Researcher: The binder covers a surface of helices, strands and loops where acidic side chains surround hydrophobic patches. The target is a UPF0158 family protein from Clostridium thermarum, and the design is a helical, 64-residue minibinder.

Target: MNKLRVDLDLLLESFTLEKEGVCKEYLDTLTGEVINIPMEVAEAVENYADEEELEEWQRILMEDAQAIYDDKDGRYLSIPTIQDEFSNKLITDFVNNFINEEQLKEKFLKILQGKNSVSAFRSKLYNYPNLSDLWHDFEERRLKDNIVQWLKAFDIEVI

Starting binder: SIIARILKRIVRYLSRKMGDTPRSRELESRLEEMEESDDDSEEIEEVLEEIQEFFSELYKERRQ

Predicted structure:
């Protein structure tokens, strides 16, 4: 088990960041750093583009992007974005375990049957401050547990 | 906005790599305030210009 000092709050933010089409993020398993590579920079490396086609600030990231692209040793781990399926299960678990009043429970569970269920859940939860506080703690704990398991799958222990 | 969140993460990383300064901390703070705004496109353009001037200059110096 390889021990790595990692900022779990930073990783949690990465897991929840809407990265698709915008950027890629990587965990450097030697340093514990989280590296953001804008999509334009990642594409430039993949397509062997002339770095003159990038803005100067983007070129600063080219060295990191190239090292990540060339990595054959598993040094850099691609950080996933949590999917709606995971979020829907989290909401279901929360509602079933933290809401005891049956009529209210059914109202929340019905939201999961509709479109934009995660957003609708958060909007409805706004009207129930005590439940909202419990949800925040529950969500954070479950997300951090998921990240720890993700790292464990790569033989990494967070310290 | 999402762009402000991403830029903050980049600025924080570059600051650790190239040297944490009062100017870079001010950029991070400004971006953090912008995260909650949905209509920050002009502020984003201003911050991108500051990032360009500041980090590009530091990057060139460190490559010497």
């Amino acid at each position: 088990m390889n021990k790595l000092r990692v900022d779990l709050d930073l990783l949690l933010e990465s897991f929840t960041l809407e990265k698709e089409g915008v950027c890629k993020e990587y965990l450097d398993t030697l340093t514990g750093e989280v590296i953001n590579i804008p999509m334009e920079v990642a594409e430039a490396v993949e397509n062997y583009a002339d770095e003159e086609e990038l803005e100067e600030w983007q070129r600063i990231l080219m060295e990191d992007a190239q090292a990540i692209y060339d990595d054959k040793d598993g040094r850099y781990l691609s950080i996933p974005t949590i999917q709606d399926e995971f979020s829907n299960k989290l909401i279901t678990d929360f509602v079933n375990n933290f809401i005891n009043e049956e009529q209210l429970k059914e109202k929340f569970l019905k939201i999961l049957q509709g479109k934009n269920s995660v957003s609708a859940f958060r909007s409805k939860l706004y009207n129930y401050p005590n439940l909202s506080d419990l949800w925040h703690d529950f969500e954070e704990r479950r997300l951090k547990d998921n990240i720890v398991q993700w790292l464990k799958a790569f033989d990494i222990e967070v310290i | 906005s999402i762009i402000a969140r991403i830029l903050k993460r980049i600025v924080r990383y570059l600051s650790r790599k190239m040297g944490d300064t009062p100017r870079s901390r001010e950029l991070e703070s400004r971006l953090e305030e912008m995260e909650e705004s949905d209509d920050d496109s002009e502020e984003i353009e201003e911050v991108l210009e500051e990032i360009q001037e500041f980090f590009s200059e530091l990057y060139k110096e460190r490559r010497q």

Modeller: The binder meets that surface with its first and third helices. Every structure and effect on binding here comes from computation, not experiment.

Researcher: Is the I10V candidate predicted to bind more strongly?

Modeller: No, more weakly. In the first helix, Ile10 touches target Asn36, Pro38, Trp57 and Leu61. The shorter valine loses Pro38 and Leu61, probably underfilling the site.

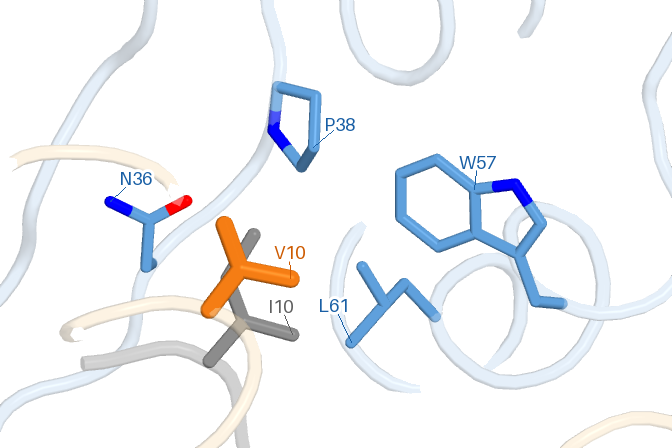
I10V beside target Asn36, Pro38, Trp57 and Leu61, with the old side chain gray, the new orange and the target blue. Only one of the repeated predictions is pictured each time, with dashes for its possible hydrogen bonds; the text counts only contacts that most of the models share.

Researcher: Does F55P improve on the starting design?

Modeller: No, predicted binding declines. Proline keeps phenylalanine's contact with target Ile60 and adds Glu56, but lacks a backbone amide hydrogen and may distort the third helix.

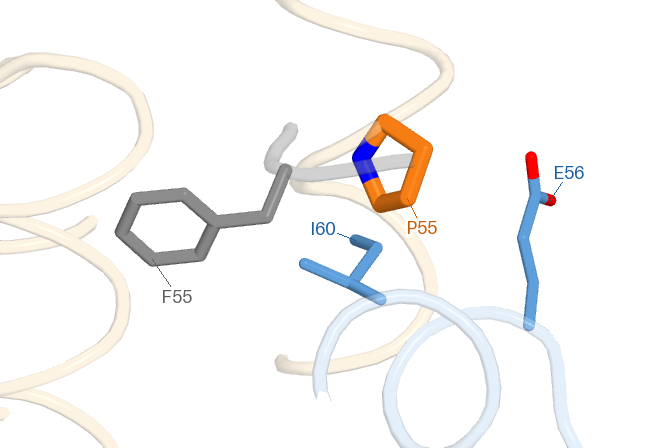
F55P beside target Glu56 and Ile60.

Researcher: Assume S56K is introduced. Is binding predicted to drop?

Modeller: No, it stays level. Either side chain at this third-helix position rests against target Glu56, and lysine forms no salt bridge.

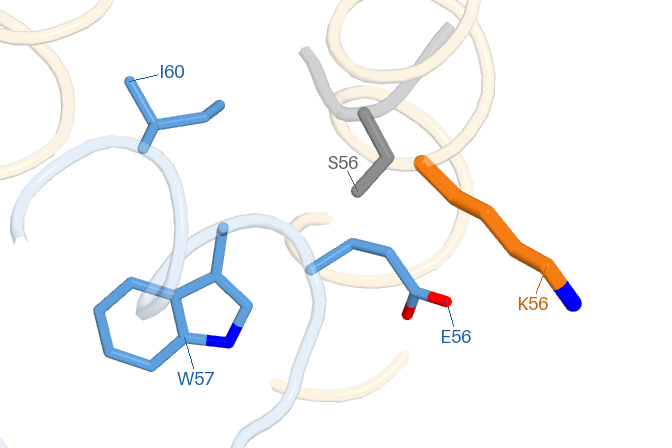
S56K with target Glu56, Trp57 and Ile60.

Researcher: Is modelled binding worse or better with I2N?

Modeller: Better. At the start of the first helix, asparagine trades contact with target Leu17 for Glu18, hydrogen-bonding to its backbone. A polar group apparently suits this loop, and the candidate becomes the current lead.

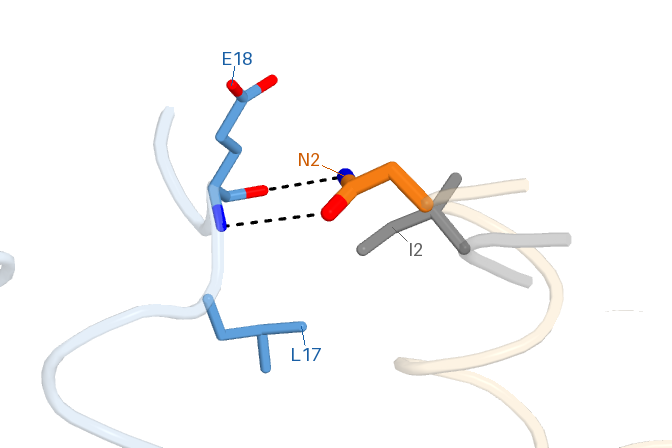
I2N near target Leu17 and Glu18.

Researcher: Is adding Q52F predicted to strengthen binding?

Modeller: No, it appears comparable. Phenylalanine lies against target Trp57 as glutamine does, while its third-helix neighbour Ile51 loses that contact.

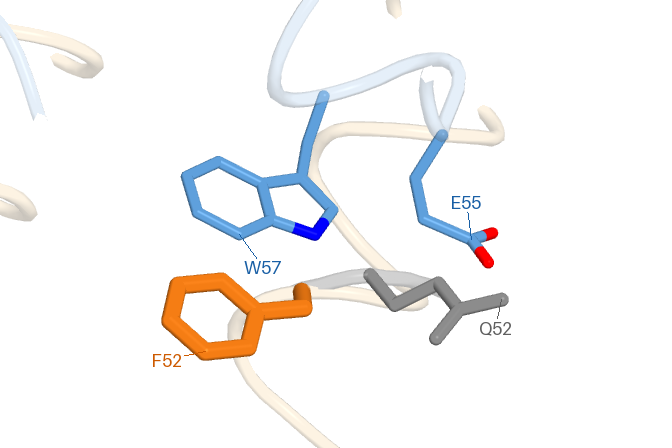
Q52F beside target Glu55 and Trp57.

Researcher: Compared with the current lead, does K60R improve binding?

Modeller: Yes, predicted binding improves, and the replacement stays. Both side chains form a salt bridge from the third helix to target Glu56. Binder Phe55 gains contact with target Ile60, but the contacts offer no clear explanation.

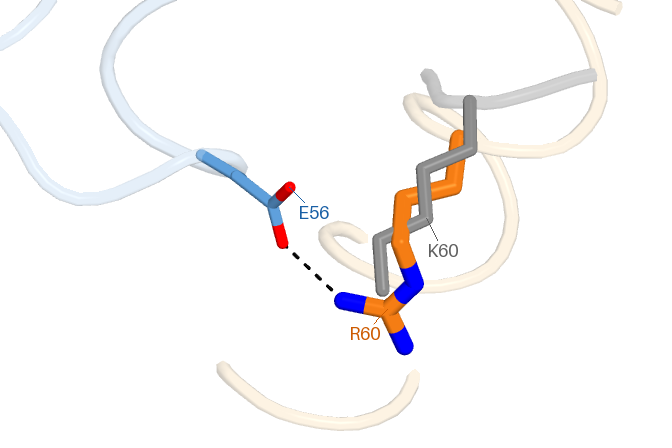
K60R beside target Glu56.

Researcher: With R16S+F55L, is binding predicted to drop?

Modeller: Yes, sharply. Serine loses the first-helix salt bridge from Arg16 to target Glu33. Leucine keeps target Ile60 and adds Glu56 and Trp57. The missing charge pair may matter, but neither replacement is isolated.

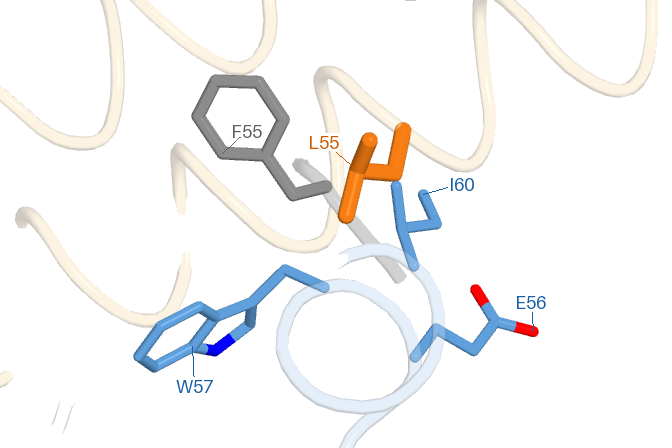
F55L with target Glu56, Trp57 and Ile60.

Researcher: Is expected binding worse or better with S56R+R60K?

Modeller: Worse. Binder Arg56 pairs with target Glu55 but loses serine's hydrogen bond to the Trp57 backbone. Binder Lys60 gives up arginine's salt bridge to target Glu56. Either loss could contribute.

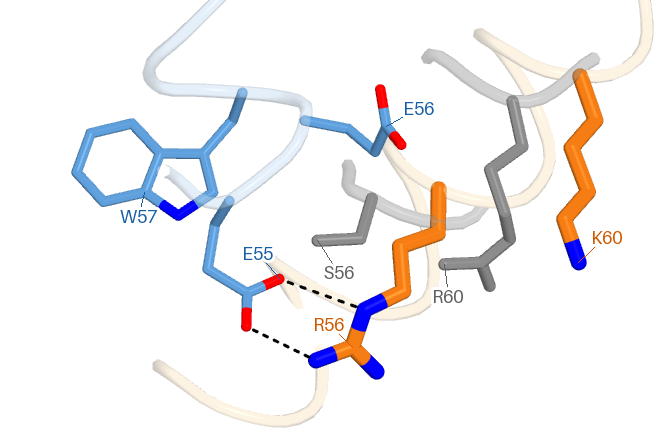
S56R+R60K near target Glu55, Glu56 and Trp57.

Researcher: Is R9Q+R12I predicted to bind more strongly?

Modeller: No, about equally. These first-helix positions lose salt bridges to target Glu13 and Glu25. Perhaps in compensation, glutamine hydrogen-bonds to Glu25, isoleucine touches target Leu10, and binder Arg5 pairs with Glu13.

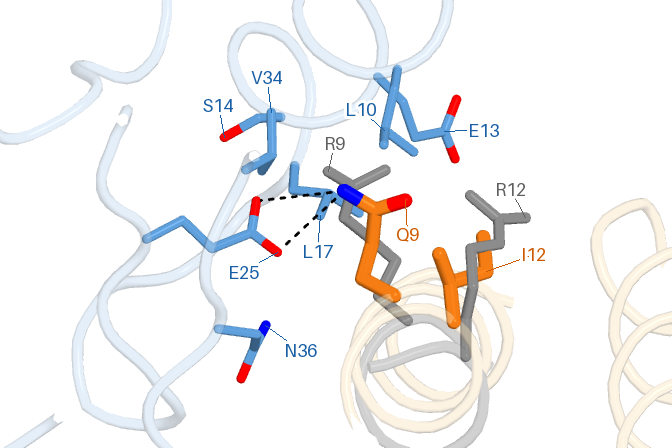
R9Q+R12I among target Leu10, Glu13, Leu17 and Glu25.

Researcher: Does R5Y improve on the current lead?

Modeller: No, computed binding declines steeply. In the first helix, tyrosine still touches target Leu17 but hydrogen-bonds to Glu13 instead of Thr16. Binder Asn2, Ile6 and Arg12 also lose contacts, suggesting that the ring unsettles its neighbours.

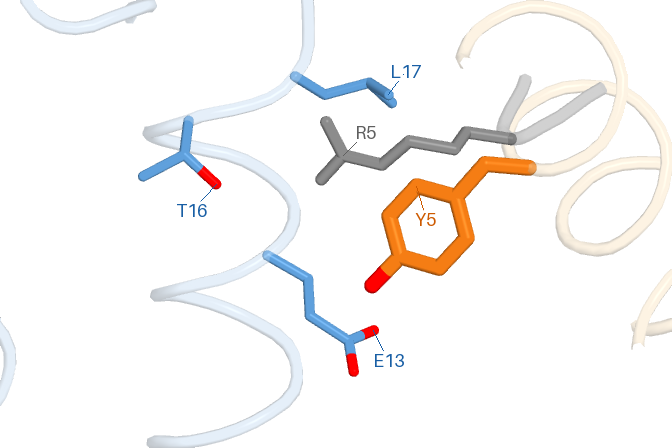
R5Y beside target Glu13, Thr16 and Leu17.

Researcher: Suppose I3P+M18L is introduced. Is binding predicted to fall?

Modeller: Yes, a long way. Proline loses only a glancing contact with target Val22, and leucine keeps methionine's contact with target Ile60, though binder Phe55 loses its own. Proline may disturb the first helix, but the effects cannot be separated.

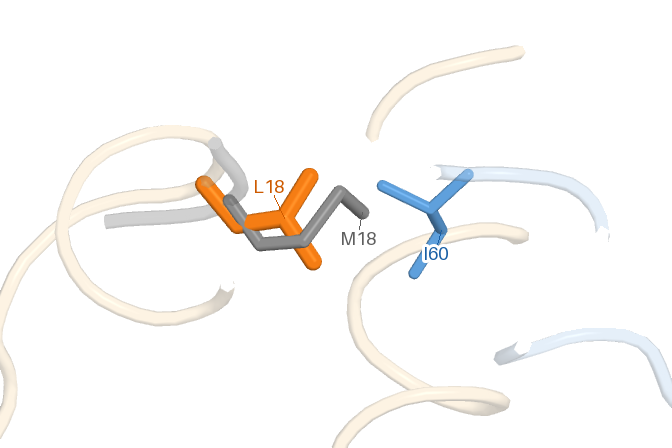
M18L beside target Ile60.

Researcher: Is modelled binding worse or better with R9Q+Y13T?

Modeller: Better, so both are carried forward. Glutamine lies against target Glu25 and Asn36, giving up arginine's salt bridges and its bond to the target's Leu10 backbone. One helical turn along, threonine loses tyrosine's contacts with target Glu33 and Asp64, keeps Ile35 and Leu61, and hydrogen-bonds to the Asn36 backbone. Binder Arg5 also gains bonds to the target backbone, so the smaller pair may seat the helix better.

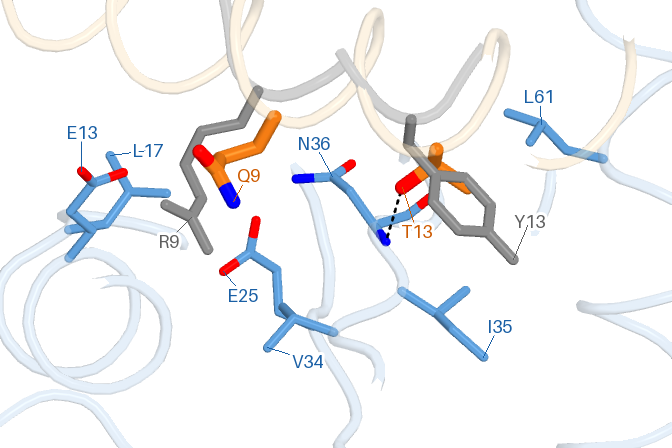
R9Q+Y13T among target Glu25, Ile35, Asn36 and Leu61.

Researcher: Is T13W+L14W predicted to bind more strongly?

Modeller: No, far more weakly. Binder Trp13 reaches target Glu33 and Asp64 but loses the Asn36 backbone bond, and both positions lose target Leu61. Adjacent large rings probably crowd this stretch.

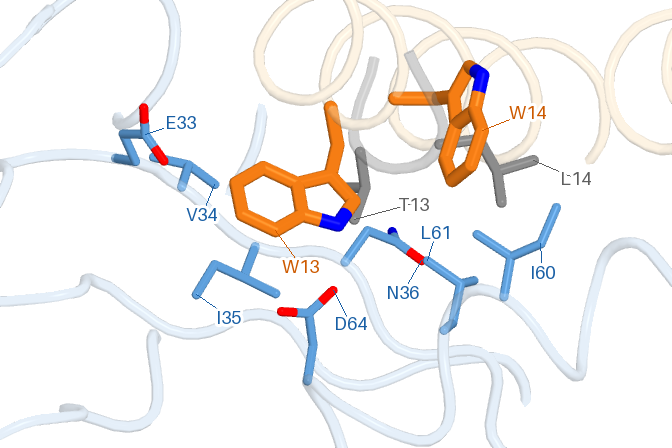
T13W+L14W among target Glu33, Asn36, Ile60, Leu61 and Asp64.

Researcher: Against the current lead, does M18G+S56K improve binding?

Modeller: No, predicted binding declines greatly. Glycine loses methionine's contact with target Ile60 and may loosen the first helix. Lysine touches target Glu56 but loses serine's bond to the Trp57 backbone. Either could be responsible.

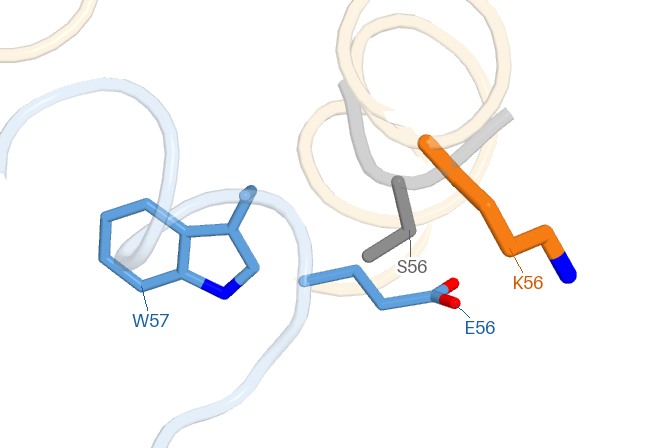
S56K near target Glu56 and Trp57.

Researcher: With Q52V, is binding predicted to drop?

Modeller: No, it holds level. Valine preserves glutamine's contact with target Trp57, which seems to accept quite different partners here.

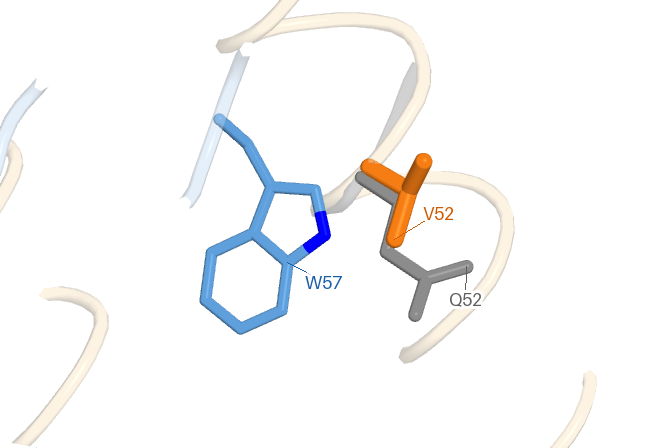
Q52V beside target Trp57.

Researcher: Is computed binding worse or better with I10L?

Modeller: Neither. Leucine keeps target Pro38 and exchanges Asn36 for Trp57, plausibly an even trade between side chains of equal size.

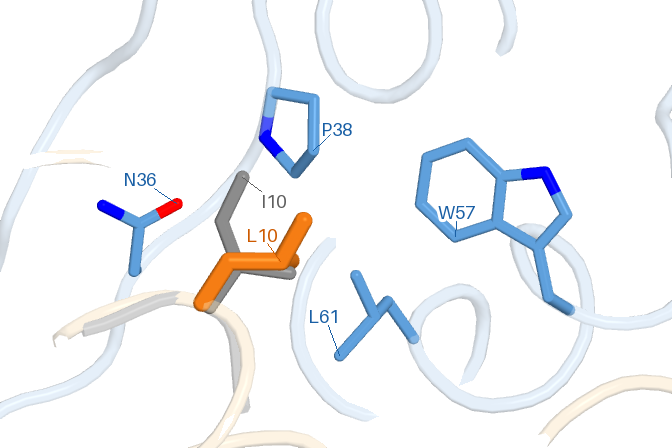
I10L among target Asn36, Pro38, Trp57 and Leu61.

Researcher: Is K8R+Y59F predicted to bind more strongly?

Modeller: No, it appears comparable. In the first helix, arginine only grazes target Glu13, where lysine forms a salt bridge. In the third, phenylalanine loses tyrosine's hydrogen bond to target Glu51 but still covers Glu56, Arg59 and Ile60. Those polar links seem dispensable.

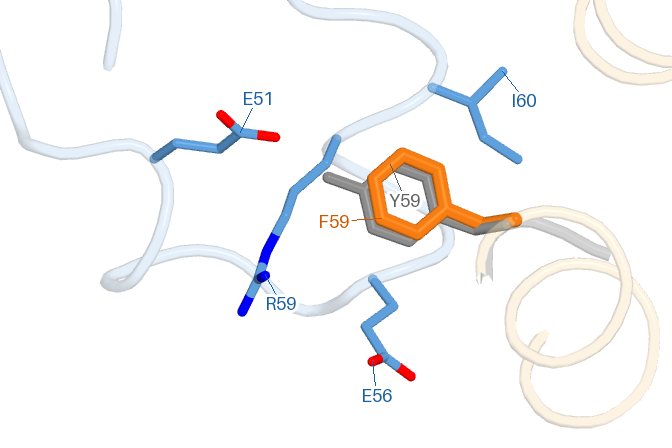
Y59F with target Glu51, Glu56, Arg59 and Ile60.

Researcher: Which candidate comes out best overall?

Modeller: The one carrying I2N+R9Q+Y13T+K60R. It is predicted to bind far better than the start, and its interface is modelled with confidence.

Its sequence: SNIARILKQIVRTLSRKMGDTPRSRELESRLEEMEESDDDSEEIEEVLEEIQEFFSELYRERRQ

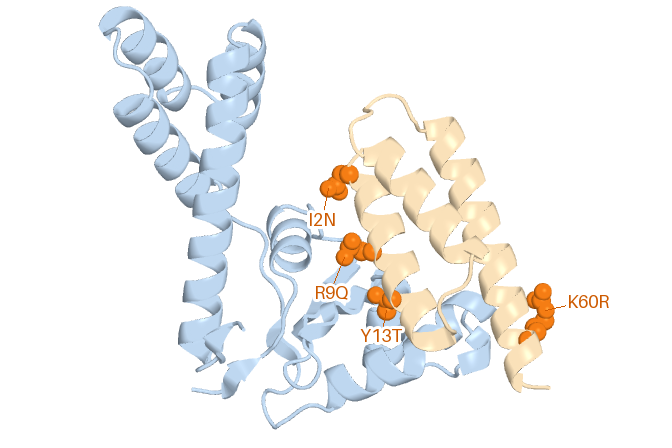
The whole final complex, with the target pale blue, the binder pale orange and the replaced side chains as orange spheres.

Researcher: What does this target want from a binder?

Modeller: The predictions favor first-helix side chains that hydrogen-bond to the target backbone: binder Asn2 to target Glu18, Arg5 to Glu13 and Thr16, and Thr13, introduced together with Gln9, to Asn36. Third-helix Ser56 does likewise with target Trp57.

They also favor hydrophobic cover, with isoleucine or leucine at binder position 10 against target Pro38, and binder Leu14, Met18, Phe55 and an aromatic residue at 59 around target Ile60. Binder Arg16, Lys17 and Arg60 meet the surrounding acids, although extra positive charge is no automatic gain. Binder position 52 tolerates variety.

They argue against proline in the helices, valine at binder position 10 and tyrosine at 5. With less certainty, since the evidence comes from paired replacements, they also discourage tryptophans at 13 and 14 and cutting back the side chains at 16 and 18.